# Substitutions in a minibinder against a Pseudomonas papain-like protein

The target is a papain-like cysteine protease family protein from Pseudomonas.

Target sequence: MTFKMTVPKVAQDKTMSCWYAAACMVAFYREQGPRLGIPTVYAANTGVTAAQMRLLAKNEGLTDAALPVVCTAEQIEAALRQYGPLWLDGDWFGSAHIIVVTGVDTTSKEIIFNDPDGGTEKQGSVTWFNSKRYVDNPPLYQPPKS

Starting binder sequence: MSRETRRLARELERALERAIKNPNDSEEQRDLKKAALKQLRRVARKGDEAAVRRLYRESEYILR

Predicted complex (target, then binder):
Amino acid sequence: MTFKMTVPKVAQDKTMSCWYAAACMVAFYREQGPRLGIPTVYAANTGVTAAQMRLLAKNEGLTDAALPVVCTAEQIEAALRQYGPLWLDGDWFGSAHIIVVTGVDTTSKEIIFNDPDGGTEKQGSVTWFNSKRYVDNPPLYQPPKS
Amino acid sequence: MSRETRRLARELERALERAIKNPNDSEEQRDLKKAALKQLRRVARKGDEAAVRRLYRESEYILR
């Protein structure tokens, strides 16, 4: 069975802005609207480390979600139901990149995700997801507005 | 990494290497174990103590 959320697609406008576009997607799932991000770094399109990207995403209001280091499709569904869309770093396409996981099919064992590179929806196997994901830190999500 | 965490990583690596050979596993079960082994080797090589310990805590489920 397929579980999928409707998440606004946001395309990155600069090579180093995947983290910001992905943060917008998970935030806009909760509340659509303009954001007051970190314009200096984003506008300059300067390189940032993975740790800096994560800190910047947390400053935008995202926080840690609990997800096992390697996941079944059912565990991914449970996490999506609990947290909403998930902001995840990984070596998804041969280099470090951020995607937003928006759904999963527990029969076909495939995730559904938005890729900020082009602002498109894609699919990948859970096996591929488990092999490409960086597990150094938890994924991020937008908590509900208090 | 601490000496204790390196020991946990070696213990889990050996257990995963044995568990992957289980002829009764489904493809999904085998793929999960292979992914766990790959991630363990990656985070251990980086000296990421927290990731190794997290994977070790989760290993009971993986090794079933």
């Amino acid at each position: 069975m397929t579980f999928k959320m409707t998440v606004p697609k946001v395309a990155q406008d600069k090579t180093m802005s995947c983290w910001y576009a992905a943060a917008c997607m998970v935030a806009f799932y909760r509340e659509q609207g303009p954001r007051l991000g970190i314009p200096t770094v984003y506008a300059a399109n300067t390189g940032v480390t993975a740790a800096q990207m994560r800190l910047l995403a947390k400053n935008e209001g995202l926080t840690d979600a609990a997800l096992p280091v390697v996941c079944t499709a059912e565990q991914i569904e449970a996490a999506l139901r609990q947290y909403g869309p998930l902001w995840l770093d990984g070596d998804w396409f041969g280099s470090a990149h951020i995607i937003v996981v928006t759904g999963v099919d527990t029969t076909s064992k495939e995730i559904i995700f938005n890729d900020p590179d082009g602002g498109t929806e894609k699919q990948g196997s859970v096996t591929w997801f488990n092999s490409k994901r960086y597990v150094d830190n938890p994924p991020l999500y937008q908590p509900p507005k208090s | 990494m601490s000496r204790e965490t390196r020991r946990l990583a070696r213990e889990l690596e050996r257990a995963l290497e044995r568990a992957i050979k289980n002829p009764n596993d489904s493809e999904e079960q085998r793929d999960l174990k292979k992914a766990a082994l790959k991630q363990l080797r990656r985070v251990a090589r980086k000296g990421d103590e927290a990731a190794v310990r997290r994977l070790y805590r989760e290993s009971e489920y993986i090794l079933r």

Every structure and binding outcome here comes from prediction, and none has been measured.

## Helices 2 and 3 against the target's loops

The starting design is the first parent, and a variant replaces its parent only by improving on it. After A36→L, V43→P, A51→V and I62→D, the binder is predicted to bind far more loosely. In the parent, A36 and I62 both rest against target V70, while V43 and A51 graze target V135. The variant has no reliably modelled bound position. Proline may disrupt helix 2, and aspartate is a poor partner for valine, but the four effects cannot be separated. The parent is kept.

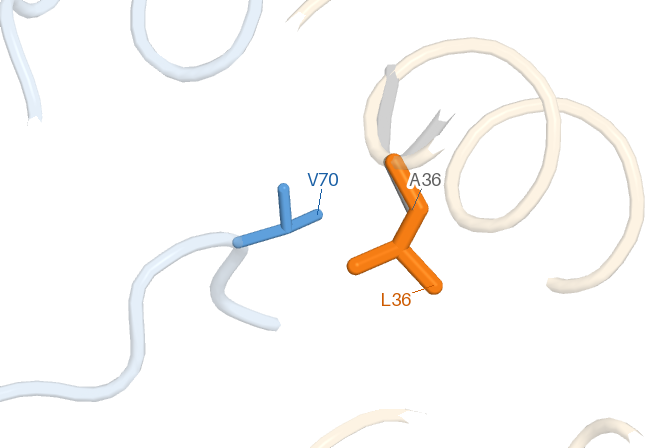
Binder A36→L beside target V70, with the old side chain in gray, the new one in orange and the target in blue. In every panel, a dashed line is a polar contact in that particular model; the discussion ignores those that don't recur across predictions.

With R42→Y and E58→L, predicted affinity is sharply down. Binder R42 only brushes target R133 and Y134, whereas E58 lies against target P68 and V69 and hydrogen-bonds to the V69 backbone. A leucine side chain cannot make that bond, which may be one reason the variant cannot be placed with confidence.

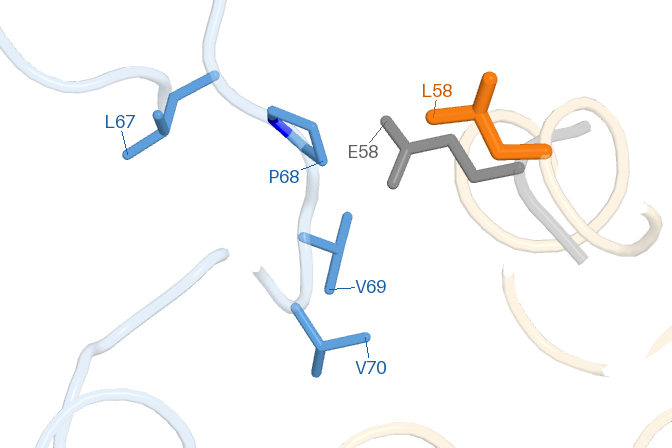
Binder E58→L, laid onto the parent's pose beside target L67, P68, V69 and V70.

The variant carrying D31→E, D48→N, L55→F and L63→Y is built from the same parent. Toward the target, it is predicted to be neither stronger nor weaker. Binder N48 turns a like-charge pairing with target D136 into a hydrogen bond, but E31 loses the bond that D31 makes to target T127. Binder position 55 still meets target V69, and position 63 has no lasting contact either way. Gains and losses may cancel, and nothing is carried forward.

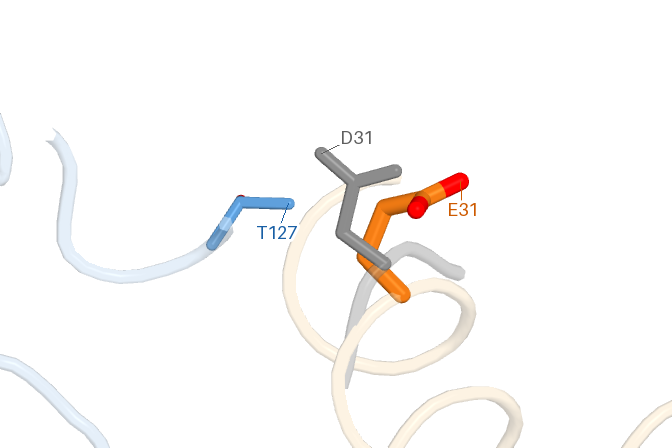
Binder D31→E beside target T127.

Applied to this binder, E28→Q, L32→F, A35→L and Y61→F are predicted to be highly detrimental to binding. The parent's E28 forms a salt bridge with target K109. Its L32 sits against target V70 and C71, A35 against target N130, and Y61 against target Q75. No dependable complex emerges for the variant. Enlarging two residues one helical turn apart could crowd the interface, and removing the charge may add to the cost.

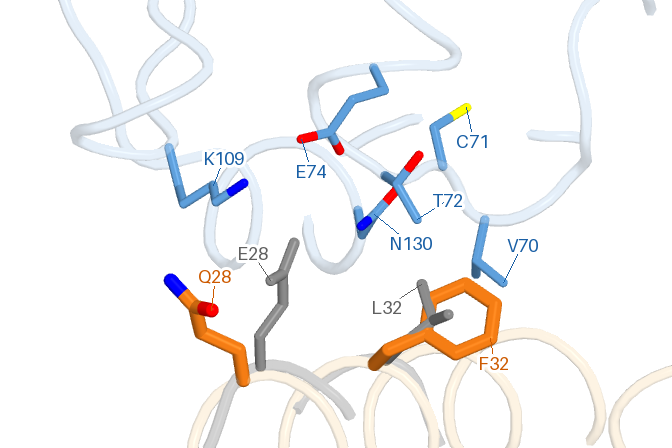
Binder L32→F and E28→Q, laid onto the parent's pose near target V70, C71, E74 and K109.

Variant L55→F, assessed against the target, shows a predicted gain in affinity. Leucine at this helix 3 position contacts target V69, while phenylalanine reaches both V69 and V135. A nonpolar side chain with longer reach plausibly suits the space between these valines. The earlier neutral variant also contains L55→F, which suggests that its companions there offset the benefit. The single substitution is carried forward in the new parent.

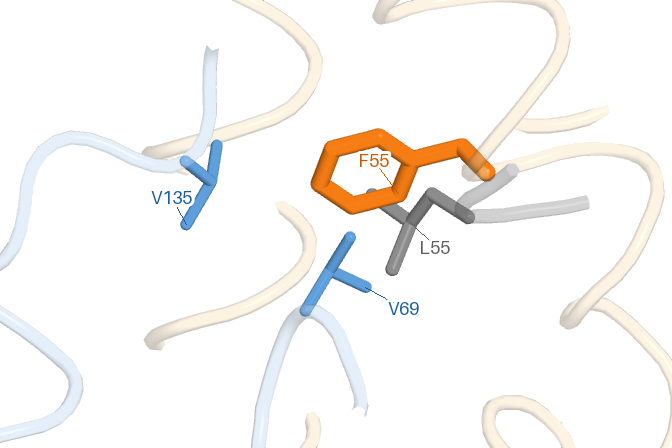
Binder L55→F with target V69 and V135.

After Q39→N, the binder is predicted to bind more loosely. From helix 2, Q39 hydrogen-bonds to the backbone of target N130 and R133 and leans on target V135. Asparagine offers the same amide on a chain one carbon shorter. It keeps the N130 bond and the V135 contact but loses the R133 bond, so reach appears to matter in this parent, which retains Q39.

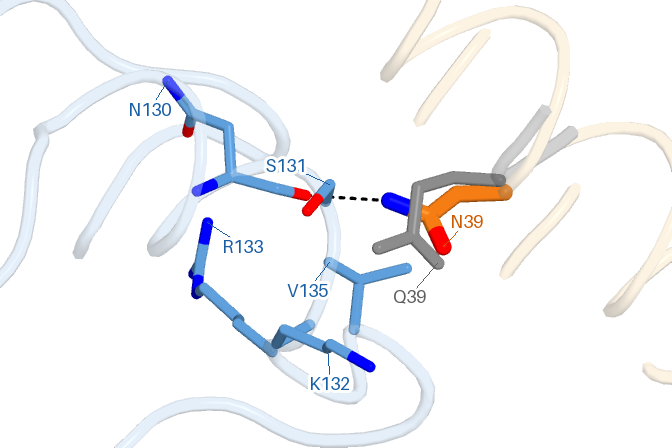
Binder Q39→N near target N130, S131, R133 and V135.

For R54→V with F55→Q, computed affinity falls steeply. Both original residues touch target V69. In addition, binder R54 hydrogen-bonds to the backbone of target V135, and F55 rests against that residue. A valine side chain cannot supply the bond, and glutamine brings a polar group to a nonpolar patch. Either could explain why no convincing complex is found.

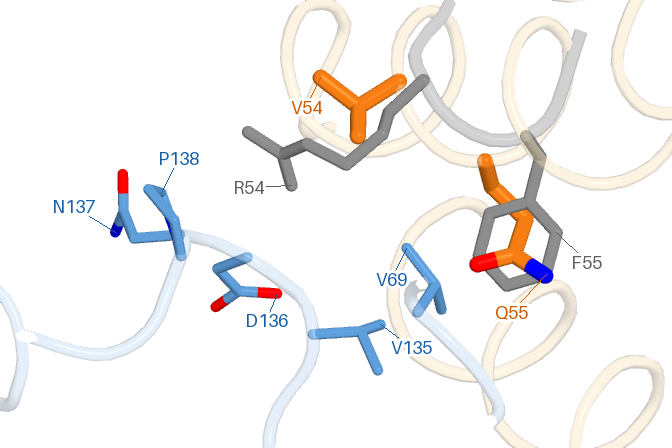
Binder R54→V and F55→Q with target V69 and V135 through P138.

## Helix 1

Built from the parent, the variant with R7→E and R10→E is expected to be neither the stronger nor the weaker binder. Both positions lie on helix 1 and make no persistent target contact before or after. That separation probably explains why two charge reversals matter so little. The parent is unchanged.

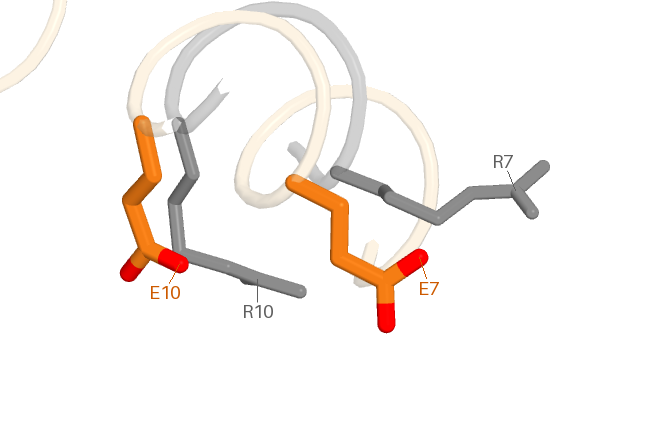
Binder R7→E and R10→E, with no target residue close enough to be drawn.

## The target's valine patch and its rim

Applied together, E28→D, D31→P, D48→I and F55→E are predicted to harm binding severely. In the parent, E28 touches target K109, D31 grazes target T127, D48 lies near target D136, and F55 spans target V69 and V135. The variant's placement is uncertain. A proline within helix 2 and a carboxylate facing the valines are both plausible causes, though neither is tested alone.

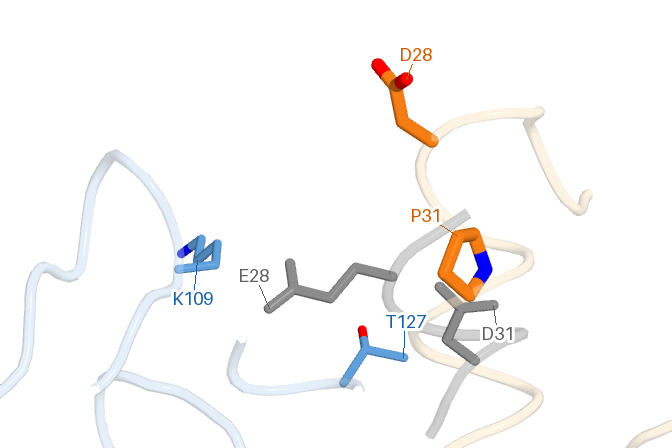
Binder E28→D and D31→P, laid onto the parent's pose near target K109 and T127.

Variant F55→K shows a large loss in modelled affinity. The ring that covers target V69 and V135 gives way to a charged side chain, and the binder can no longer be positioned reliably. Here a single substitution is responsible. The likely reason is that valines offer nothing to repay the cost of stripping water from lysine's amino group. F55 stays.

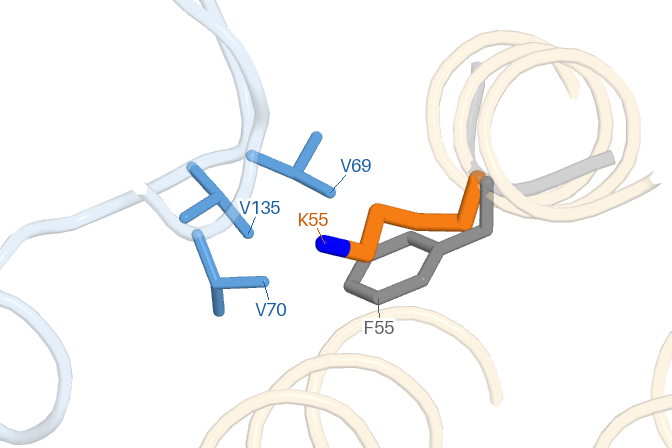
Binder F55→K, laid onto the parent's pose beside target V69, V70 and V135.

After E28→N and L32→Y, the binder is expected to hold the target much more loosely. The parent's E28 contacts target K109, and its L32 fits against target V70 and C71. The variant yields no trustworthy contacts to compare. Both aromatic replacements of L32 accompany large predicted losses, suggesting limited room, but both also come with removal of the charge at binder position 28.

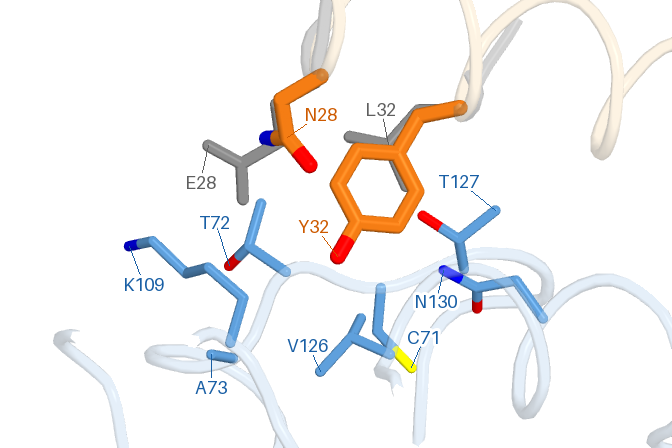
Binder L32→Y and E28→N, laid onto the parent's pose near target C71, T72, K109 and N130.

With A36→W, D48→R, E58→D and I62→L, predicted affinity is far down. Binder R48 gains a salt bridge with target D136, W36 still meets target V70, and D58 preserves the contacts of E58, including the backbone bond. However, binder L62 and R54 no longer lie against target V69, and L32 leaves target C71. The bulky tryptophan or the shorter aspartate may shift the helices, although the contacts do not clearly account for so large a loss. Despite its new salt bridge, the variant is set aside.

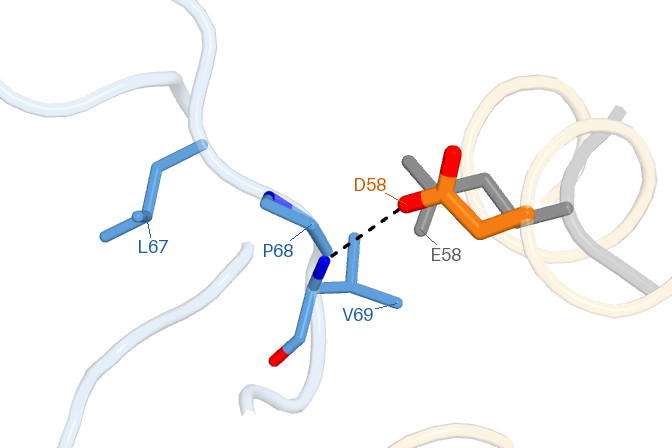
Binder E58→D beside target L67, P68 and V69.

The F55→M variant, built from the parent, is predicted to bind about equally well. Methionine keeps the contact with target V69 but not the one with V135, so touching both valines is apparently not essential. Its long, flexible, nonpolar side chain may cover the patch well enough. With no gain, the parent keeps F55.

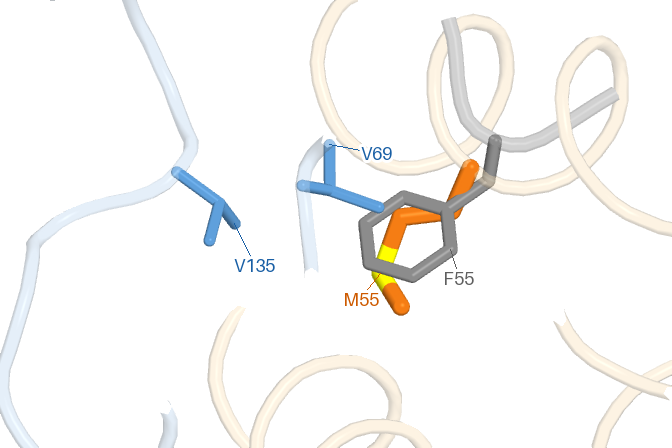
Binder F55→M with target V69 and V135.

In combination, D31→R, A35→G, F55→M and E58→V are predicted to be strongly detrimental to binding. No bound arrangement is modelled with confidence. F55→M is tolerated alone and binder D31 only skims target T127, so suspicion falls mainly on the other two substitutions. Glycine removes the methyl group that meets target N130 and tends to loosen a helix, while valine cannot reproduce the bond from E58 to the target V69 backbone.

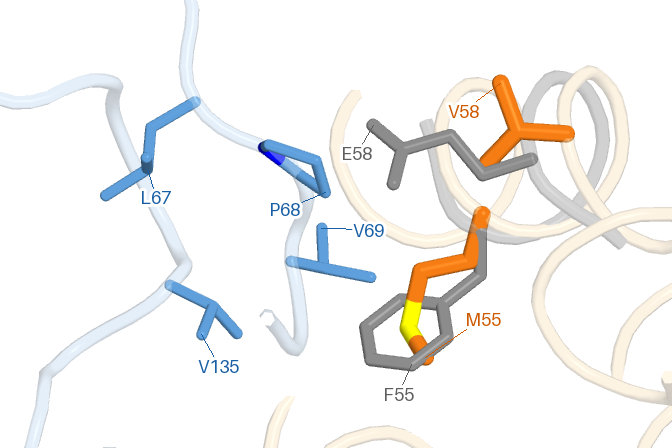
Binder E58→V and F55→M, laid onto the parent's pose near target P68, V69 and V135.

Variant E58→V, assessed alone, gives a large predicted loss in affinity. The short, branched valine hardly reaches target V69, forfeiting both the backbone hydrogen bond and the packing against target P68. Binder I62 also loses touch with V69. Glutamate thus appears to anchor helix 3 to this loop, and its removal could by itself account for the preceding result.

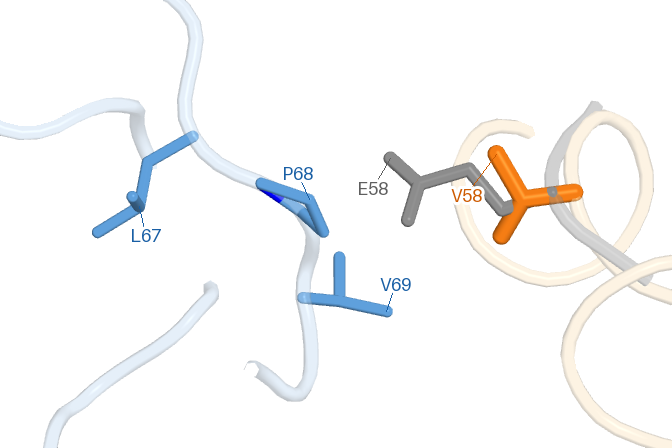
Binder E58→V beside target L67, P68 and V69.

After E28→K, D31→E, E58→A and I62→V, binding is predicted to be far weaker. The variant has no dependable placement, so only the parent's contacts offer clues. Alanine removes the E58 anchor, and valine shortens a side chain that meets target V69. Lysine at binder position 28 might suit target E74 but would also face the positive K109. Loss of the anchor is the best supported explanation, and the parent stands.

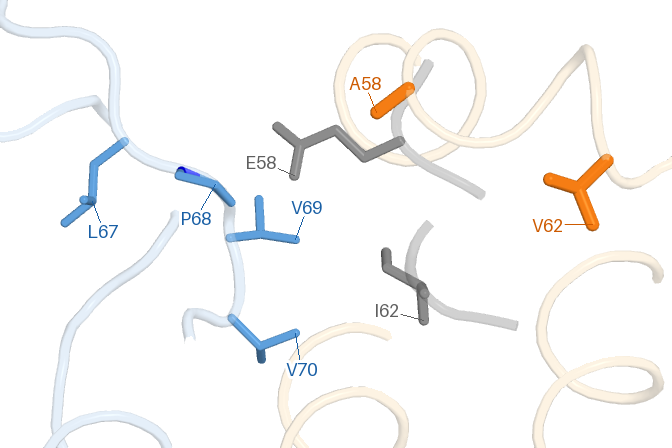
Binder E58→A and I62→V, laid onto the parent's pose beside target P68, V69 and V70.

## The two ends of helix 3 and their neighbors

With I20→V and Y61→R, predicted affinity is up. Binder position 20, on helix 1, has no lasting target contact in either form. Binder Y61 touches and hydrogen-bonds to target Q75, whereas R61 bonds to the backbone of target V70. The neighboring binder I62 also shifts from target V69 to V70. Arginine's long reach may help seat the end of helix 3, although an indirect effect of V20 cannot be excluded. Both substitutions pass into the new parent.

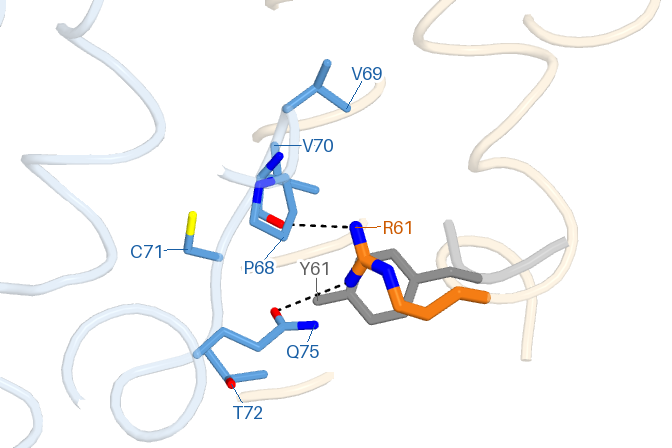
Binder Y61→R near target V69, V70 and Q75.

The variant with Q39→N, R42→D, D48→S and A50→R is built from that parent. Toward the target, it is predicted to be the stronger binder. Where A50 makes no steady contact, binder R50 lies against target D136, hydrogen-bonds to its backbone and also bonds to target N137. Binder S48 removes a negative charge near D136. In exchange, the parent's salt bridges from R42 and K46 to D136 disappear, as does the packing of R42 against target Y134.

Binder N39 now bonds to the backbone of both target N130 and R133, which it does not achieve as a lone substitution. Binder A35 and K38 also gain contact with target S131, suggesting that helix 2 settles differently and brings the shorter amide within reach. No one substitution can take the credit, and all four are kept.

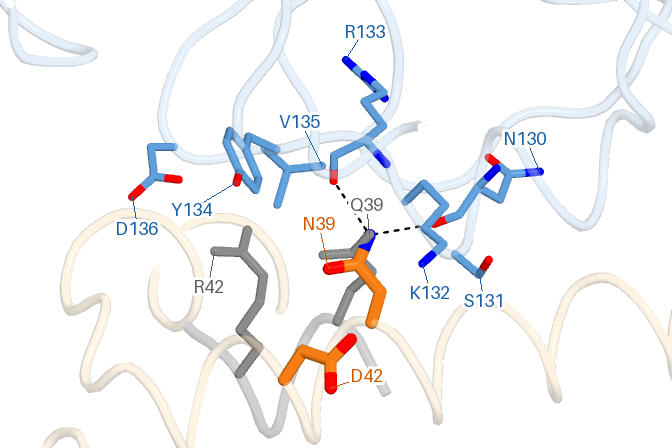
Binder Q39→N and R42→D with target N130 through D136.

## The whole interface

This last variant is the best design overall and is predicted to bind far better than the starting sequence. It carries I20→V, Q39→N, R42→D, D48→S, A50→R, L55→F and Y61→R, and its interface is modelled with confidence.

Final binder sequence: MSRETRRLARELERALERAVKNPNDSEEQRDLKKAALKNLRDVARKGSERAVRRFYRESERILR

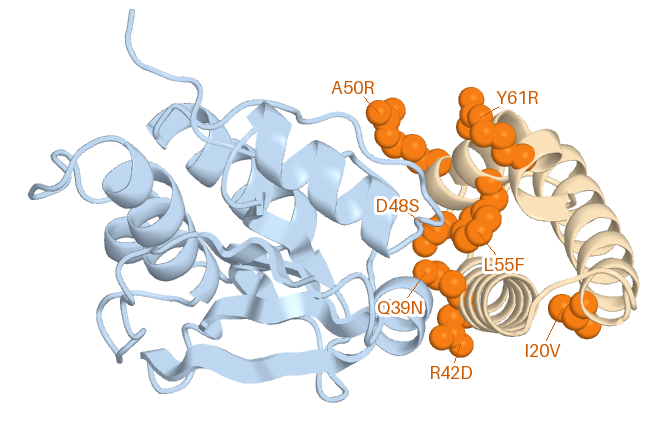
The whole final complex, with the target in pale blue, the binder in pale orange and the side chains that differ from the start as orange spheres.

The predictions favor a binder that covers target V69, V70 and V135 with nonpolar side chains and hydrogen-bonds to the nearby backbone. The clearest evidence concerns binder helix 3. Position 55 does best with phenylalanine or methionine, and position 58 with a glutamate that reaches the target V69 backbone. Binder R54 and I62 add contacts on either side, though neither is tested alone.

On binder helix 2, the favored design keeps L32 and the small A35 and A36, with an amide at position 39 that reaches the backbone of both target N130 and R133. Whether asparagine is long enough appears to depend on its surroundings. Arginines at binder positions 50 and 61 and serine at 48 are favored as members of groups, although R61 is not among the final design's steady contacts.

The predictions argue directly against lysine at binder position 55 and valine at 58. Combined substitutions also caution against other polar residues at 55, proline in helix 2, and added bulk at 32, 35 or 36. Salt bridges to target D136 appear dispensable, while nonpolar packing and backbone hydrogen bonds persist in every improved design.